Shaping a minibinder against heat-shock protein HtpX

The surface this binder covers lies on heat-shock protein HtpX from Actinomycetes. It runs from a loop rich in proline and other hydrophobic residues, along a strand bearing aromatic and acidic side chains, to nearby helical positions occupied by arginines. The binder is a 69-residue minibinder that meets this surface with three strands and their adjoining loops.

The target sequence, which may be a single domain of the protein: MKHTNRNHVVTVLFACRKNAGRSQIAAALMAAKTDDRVRVLSAGTTPARELHPQTYETLAEIGLEPLDTTPTMLTGDNVSQSDWIITMGCGESCPIFPGTHYEDWDVADPANQPASVVREIREDIAQRVDQLIARLGLDQPTTSYTST

The starting binder: MRIYEFRGARIEVYDEEIDGQPYIIAKIYYPDGSVDEFRILAAAGVRLSDFRVFLHRDNGKIRPRLEPR

The predicted pose of the binder on its target:
Amino acid sequence: MKHTNRNHVVTVLFACRKNAGRSQIAAALMAAKTDDRVRVLSAGTTPARELHPQTYETLAEIGLEPLDTTPTMLTGDNVSQSDWIITMGCGESCPIFPGTHYEDWDVADPANQPASVVREIREDIAQRVDQLIARLGLDQPTTSYTST
Amino acid sequence: MRIYEFRGARIEVYDEEIDGQPYIIAKIYYPDGSVDEFRILAAAGVRLSDFRVFLHRDNGKIRPRLEPR
């Protein structure tokens, strides 16, 4: 659908192995930075039962919460809904469709790491999310109303 | 098969069927002899020819990007 851009909302899926760390952090950051201009999904190839405690902690440091507290299985259905597939250590289980953008991010696993390391990983993901937003053409700031 | 040289590495990208499932494979052969492999499962009828391949460096490692034509 090369020319159906009117009211189209780009869907970005972040995937990692457990959907309890990296993909959850990426999804929360992307959603916060793009609001309703991007539909953000996340999933795992072997989803954990719950998010890592460090995921909640590192997001809370910057005033954010996970988008969904239940790790979700990566399926053909959520992939087929997505325009962009971003993988973090789980690439071989993520089917792609015609018209899909695919890339892998070499992001360290925050599991069982101290808070300072998890914070560094979060900031690494944030930089990558900023670059992705720019590639989507969505890095224009919302026009702010000047307070007087 | 597409073959690239990038940052001293050789990259092979190709279609392959594994256990009845279609894949796009990217193998990266580094100068130190190490090999990374990405297996990208494709939906039915999807092939490497549907995509442009780009390579980028990420933490000293090479990663493929697939972009639709």

All structures and effects here come from computed assessments of a predicted interface, not from measurement. Each round alters the best design so far. Replacements are always in the binder, and every residue numbered above 69 belongs to the target.

Q: Round 1 is F38Y+L66A. The binder's Phe38 rests against the target's Asp104, while Leu66, on another strand, lies against Tyr102 and shares a backbone hydrogen bond with it. What do an added hydroxyl and a shortened side chain do?

A: Predicted affinity decreases. Tyr38 finds no lasting partner, although Ala66 keeps both kinds of contact with Tyr102. Looser packing around Asp104 may contribute, but the two replacements cannot be judged separately.

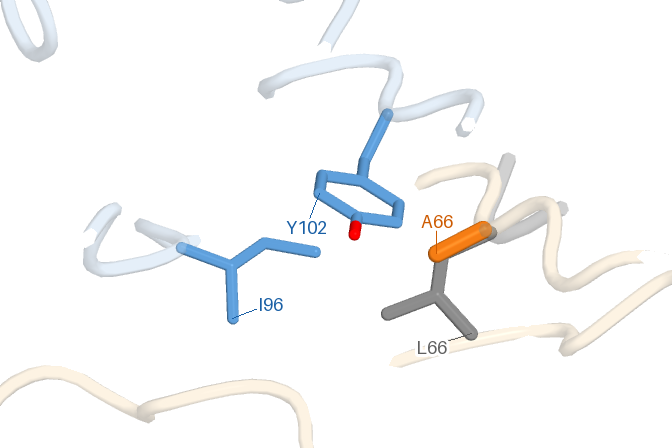
L66A is shown near the target's Ile96 and Tyr102, with the old side chain in gray, the new one in orange and target residues in blue. Here and below, any dashes link polar atoms that lie close in one sampled model; the discussion ignores those that don't recur across predictions.

Q: Round 2 is F51L+N59Y. Strand residue Phe51 sits against the target's Ile96, and loop residue Asn59 hydrogen-bonds to the backbone of Asp106. How does this pair fare?

A: The modelled interface deteriorates. Leu51 only grazes Ile96, and Tyr59 hydrogen-bonds to Asp124 in place of Asp106. The new bond apparently does not repay what is given up.

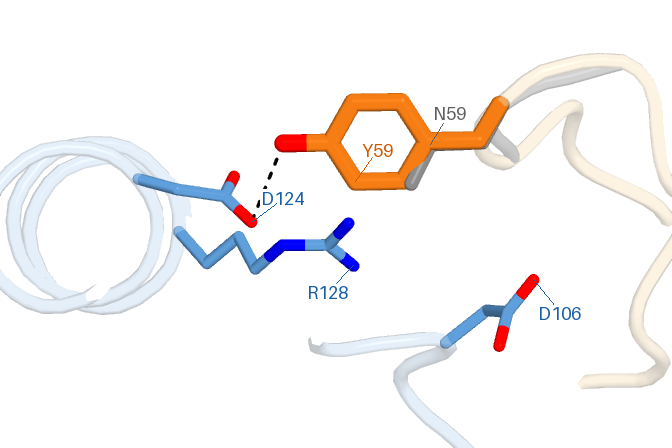
N59Y is shown with the target's Asp106, Asp124 and Arg128.

Q: Round 3 is R63E. On a binder strand, Arg63 forms salt bridges with the target's Asp104 and Asp106. What follows from reversing its charge?

A: The replacement is predicted to impair binding, and the binder can no longer be placed with confidence. A glutamate facing these aspartates would probably be repelled where arginine is attracted.

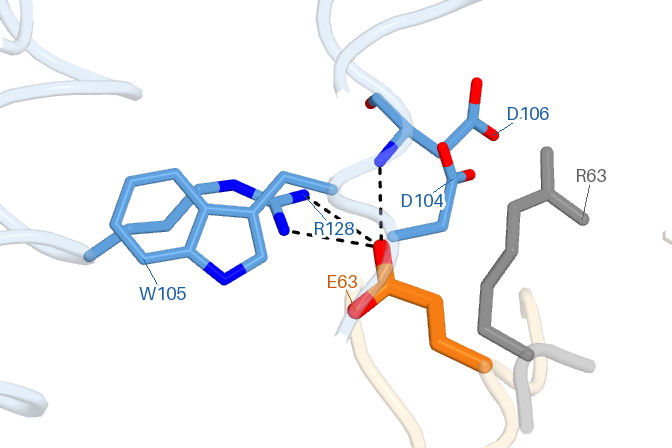
R63E appears beside the target's Asp104, Trp105, Asp106 and Arg128.

Q: Round 4 is N59W. What happens when tryptophan takes the place of the loop asparagine that bonds to the target backbone at Asp106?

A: Predicted binding is much weaker, with no reliable arrangement of the complex. Taken with the earlier tyrosine, this suggests that a large ring is a poor substitute for a small amide here.

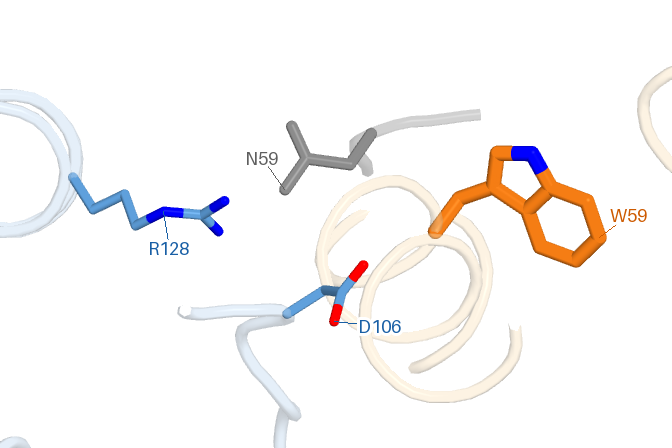
N59W, laid onto the earlier design's pose, is shown with the target's Asp106 and Arg128.

Q: Round 5 is V46F+R65W. Loop residue Val46 touches the target's Phe97 and Pro98. Strand residue Arg65 makes a salt bridge with Glu103 but also lies against the similarly charged Arg135. How do aromatic rings do at these positions?

A: Predicted affinity decreases sharply, and the binder's position becomes uncertain. Crowding at the target loop or loss of the Glu103 salt bridge could each be responsible.

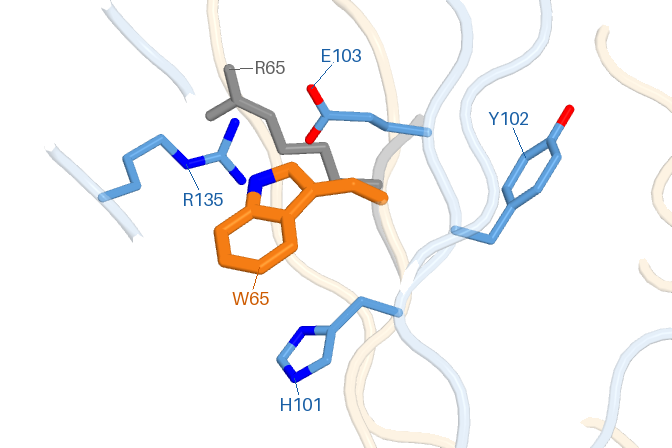
R65W is drawn with the target's His101, Tyr102, Glu103 and Arg135.

Q: Round 6 is D58T. From its strand, the binder's Asp58 hydrogen-bonds to the backbone of Asp106 and forms a salt bridge with Arg128. What does a neutral, branched side chain do here?

A: It is expected to reduce affinity. Thr58 makes only faint contact with either partner. Threonine has no charge to offer Arg128, which is probably part of the cost.

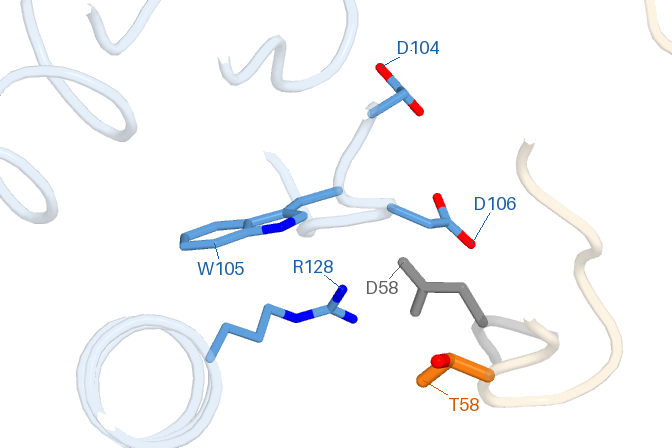
D58T is shown among the target's Asp104, Trp105, Asp106 and Arg128.

Q: Round 7 is F38K+A44G. Phe38 holds its ring against the target's Asp104, and Ala44, in a binder loop, has no consistent contact. What comes of lysine and glycine?

A: Predicted affinity increases, and both replacements are carried forward. Lys38 forms a salt bridge with Asp104, Gly44 brushes Phe97 and Pro98, and the binder's Asn59 gains hydrogen bonding to Asp106. A positive charge plausibly suits an aspartate better than a nonpolar ring does, though glycine's flexibility may also help.

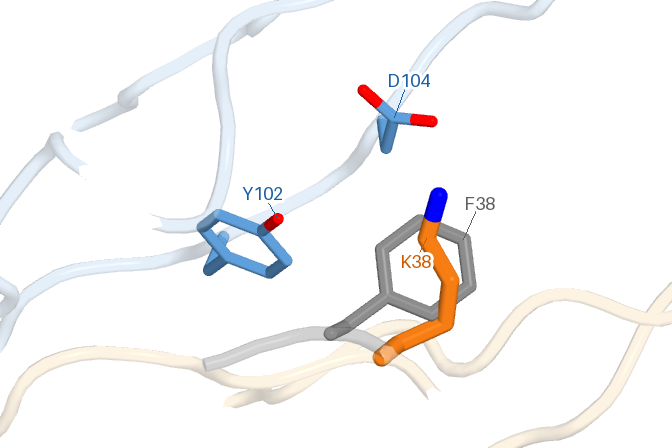
F38K appears with the target's Tyr102 and Asp104.

Q: Round 8 is D58R. Asp58 pairs with the target's Arg128 and bonds to the backbone of Asp106, while sitting close to that residue's negative charge. What if position 58 turns positive?

A: The modelled interface deteriorates greatly. Arg58 gains a salt bridge to Asp124 and a hydrogen bond to Gln127, but it lies against the positive Arg128, and neither it nor Asn59 now bonds to Asp106. As with threonine, giving up aspartate's particular partners seems to be the problem.

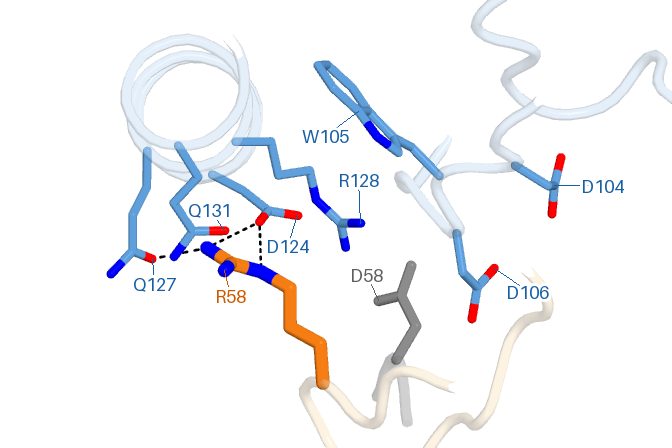
D58R is drawn with target residues including Asp106, Asp124, Gln127 and Arg128.

Q: Round 9 is R65G+P68S, both in the binder's C-terminal strand. Arg65 contacts the target's Glu103 and Arg135, and Pro68 nestles against Gly99, Thr100 and His101. What is the effect of more flexible residues?

A: Predicted binding is far weaker, and no dependable placement of the binder emerges. The pair may both remove contact surface and loosen the strand, but the share of each replacement is unknown.

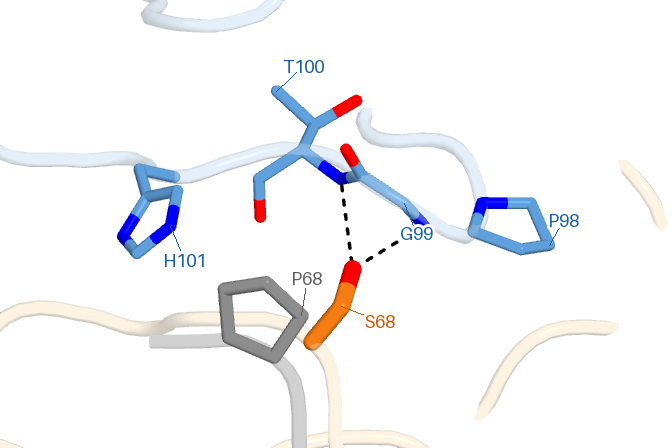
P68S is shown beside the target's Pro98, Gly99, Thr100 and His101.

Q: Round 10 is K38R+A42L. Lys38 has its salt bridge to the target's Asp104, and loop residue Ala42 just reaches Ile96. What happens when both grow?

A: The pair is expected to enhance affinity and becomes part of the best design so far. Arg38 keeps the salt bridge, and Leu42 still only skims Ile96. Elsewhere in the binder, Leu41 gains contact with Cys94 while Val46 loses Phe97. These small shifts do not clearly explain the gain.

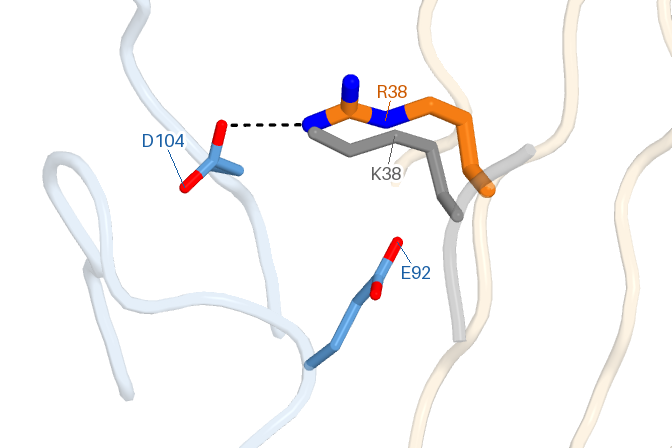
K38R appears with the target's Glu92 and Asp104.

Q: Round 11 is A43R. In the binder loop, Ala43 touches the target's Phe97 and shares a backbone hydrogen bond with Ile96. How does a long, charged side chain fare?

A: Predicted affinity decreases. Arg43 retains those contacts and reaches Pro95, but Leu41 parts from Cys94. Holding a charge against this largely nonpolar loop may cost more than the extra contact returns.

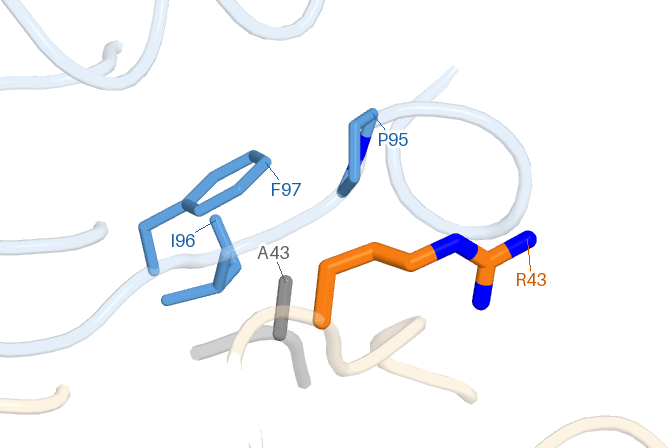
A43R is drawn with the target's Pro95, Ile96 and Phe97.

Q: Round 12 is L42N. Leu42 has only glancing contact with the target's Ile96. What does a polar residue of similar size do in its place?

A: It is predicted to impair binding severely. Asn42 touches Ile96 just as lightly, but its neighbours rearrange. The backbone bond to Ile96 passes from Ala43 to Gly44, Ala43 leaves Phe97, Leu41 leaves Cys94, and Val46 settles against Ile96 and Phe97. Position 42 therefore seems to matter through the shape of the binder loop.

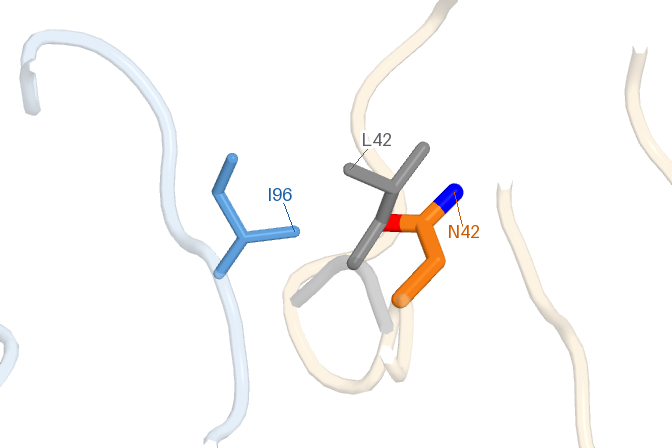
L42N is shown next to the target's Ile96.

Q: Round 13 is I40F+R63K. Strand residue Ile40 lies against the target's Ile96 and Tyr102, and Arg63 bridges to Asp104 and Asp106. What results when each keeps its chemical class but changes shape?

A: Predicted binding is weaker. Phe40 has the same partners, whereas Lys63 bridges only to Asp104. The binder's Glu67 gains a salt bridge to Arg135, and Leu41 loses Cys94. Arginine's broad charged group may span the aspartates better than lysine's tip, although the bulkier Phe40 could also be at fault.

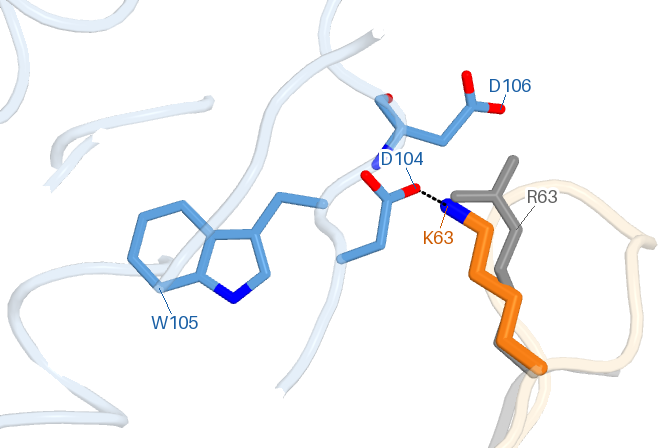
R63K appears with the target's Asp104, Trp105 and Asp106.

Q: Round 14 is I40G. What happens when the binder side chain lying against Ile96 and Tyr102 is removed altogether?

A: Predicted affinity decreases steeply. Gly40 hardly reaches Ile96 and loses Tyr102. The binder's Leu42 and Leu66 now lean on Ile96, but they probably cannot fill the hydrophobic gap, and glycine may also unsettle the strand.

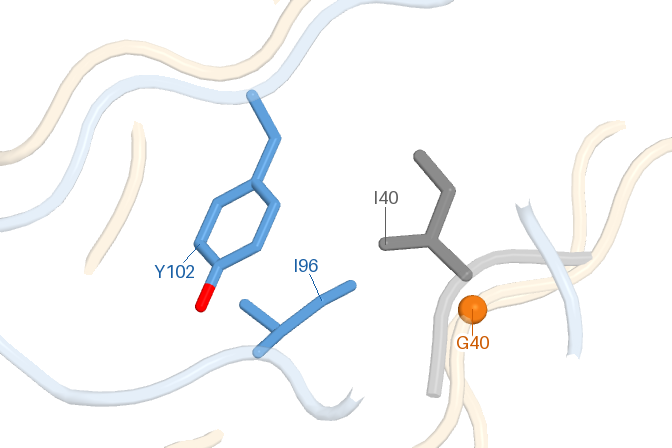
I40G is drawn with the target's Ile96 and Tyr102.

Q: Round 15 is G44M+P68T. Gly44 lightly touches the target's Phe97 and Pro98, and Pro68 meets Gly99, Thr100 and His101. What do methionine and threonine bring?

A: Together they are expected to reduce affinity. Met44 has no stable contact with the target, and Thr68 keeps Gly99 and Thr100 but loses His101. That loss may matter, as may the loop freedom that goes with glycine.

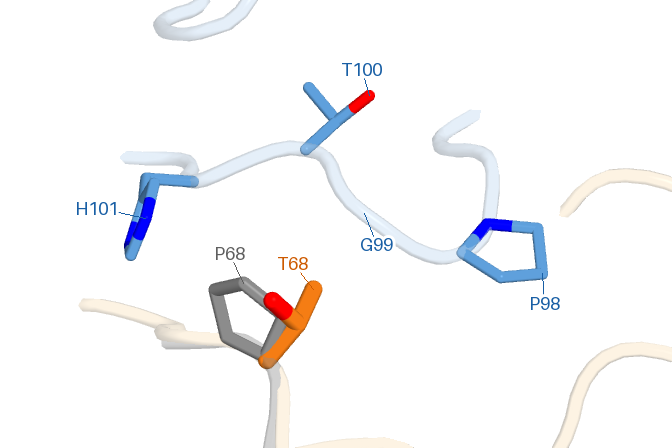
P68T is shown with the target's Pro98, Gly99, Thr100 and His101.

Q: Round 16 is V46A. In the best design so far, loop residue Val46 rests on the target's Pro98. What follows from trimming it to a methyl group?

A: The modelled interface improves greatly, and the replacement is kept. Ala46 lies against both Phe97 and Pro98. A smaller side chain probably lets the binder and target loops fit more closely, which would also agree with the poor result for the pair containing V46F.

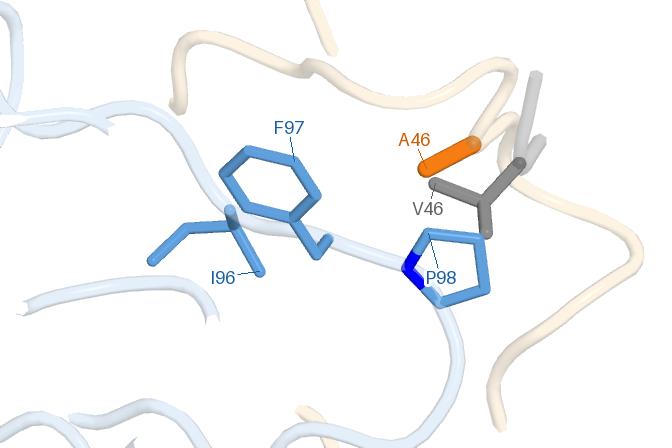
V46A appears beside the target's Ile96, Phe97 and Pro98.

Q: Round 17 is L66N. Strand residue Leu66 meets the target's Tyr102 through both packing and a backbone hydrogen bond. What does an amide side chain do here?

A: Predicted binding is much weaker. Asn66 keeps the backbone bond but no longer packs against Tyr102, while Leu42 gains Ile96 and Leu41 loses Cys94. Nonpolar contact with the tyrosine seems important, and even the earlier alanine retains some.

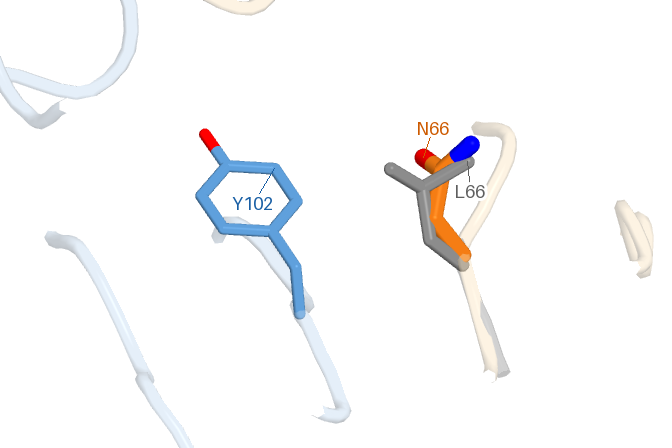
L66N is drawn with the target's Tyr102.

The best design overall is the one from round 16. It carries F38R+A42L+A44G+V46A relative to the start, its predicted binding is much stronger, and its interface is modelled with confidence.

Its sequence: MRIYEFRGARIEVYDEEIDGQPYIIAKIYYPDGSVDERRILLAGGARLSDFRVFLHRDNGKIRPRLEPR

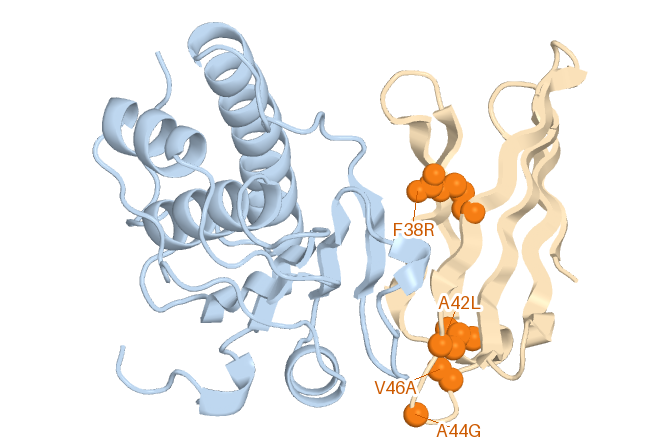
The final complex is shown with the target in pale blue, the binder in pale orange and the side chains that differ from the start as orange spheres.

Along the target's hydrophobic loop and Tyr102, the predictions favor nonpolar side chains of well-matched size. The binder's Ile40, Phe51 and Leu66 cover Ile96 and Tyr102, small alanines at 43 and 46 fit against Phe97 and its flanking prolines, and Pro68 meets the stretch from Gly99 to His101. Backbone hydrogen bonds from Leu41 and Ala43 to Ile96, and from Leu66 to Tyr102, align the chains. Leucine is preferred to asparagine at 42 despite little direct contact, and Gly44 belongs to the favored loop, though it is never tested alone.

At the charged end of the site, the predictions favor a positive residue at binder position 38 facing Asp104, arginine at 63 spanning Asp104 and Asp106, aspartate at 58 paired with Arg128, and a compact asparagine at 59 bonding to Asp106. They argue against reversing the charge at 58 or 63, placing a large ring at 59, adding bulk at 43 or 46, stripping the side chain from 40, or putting a polar amide at 42 or 66.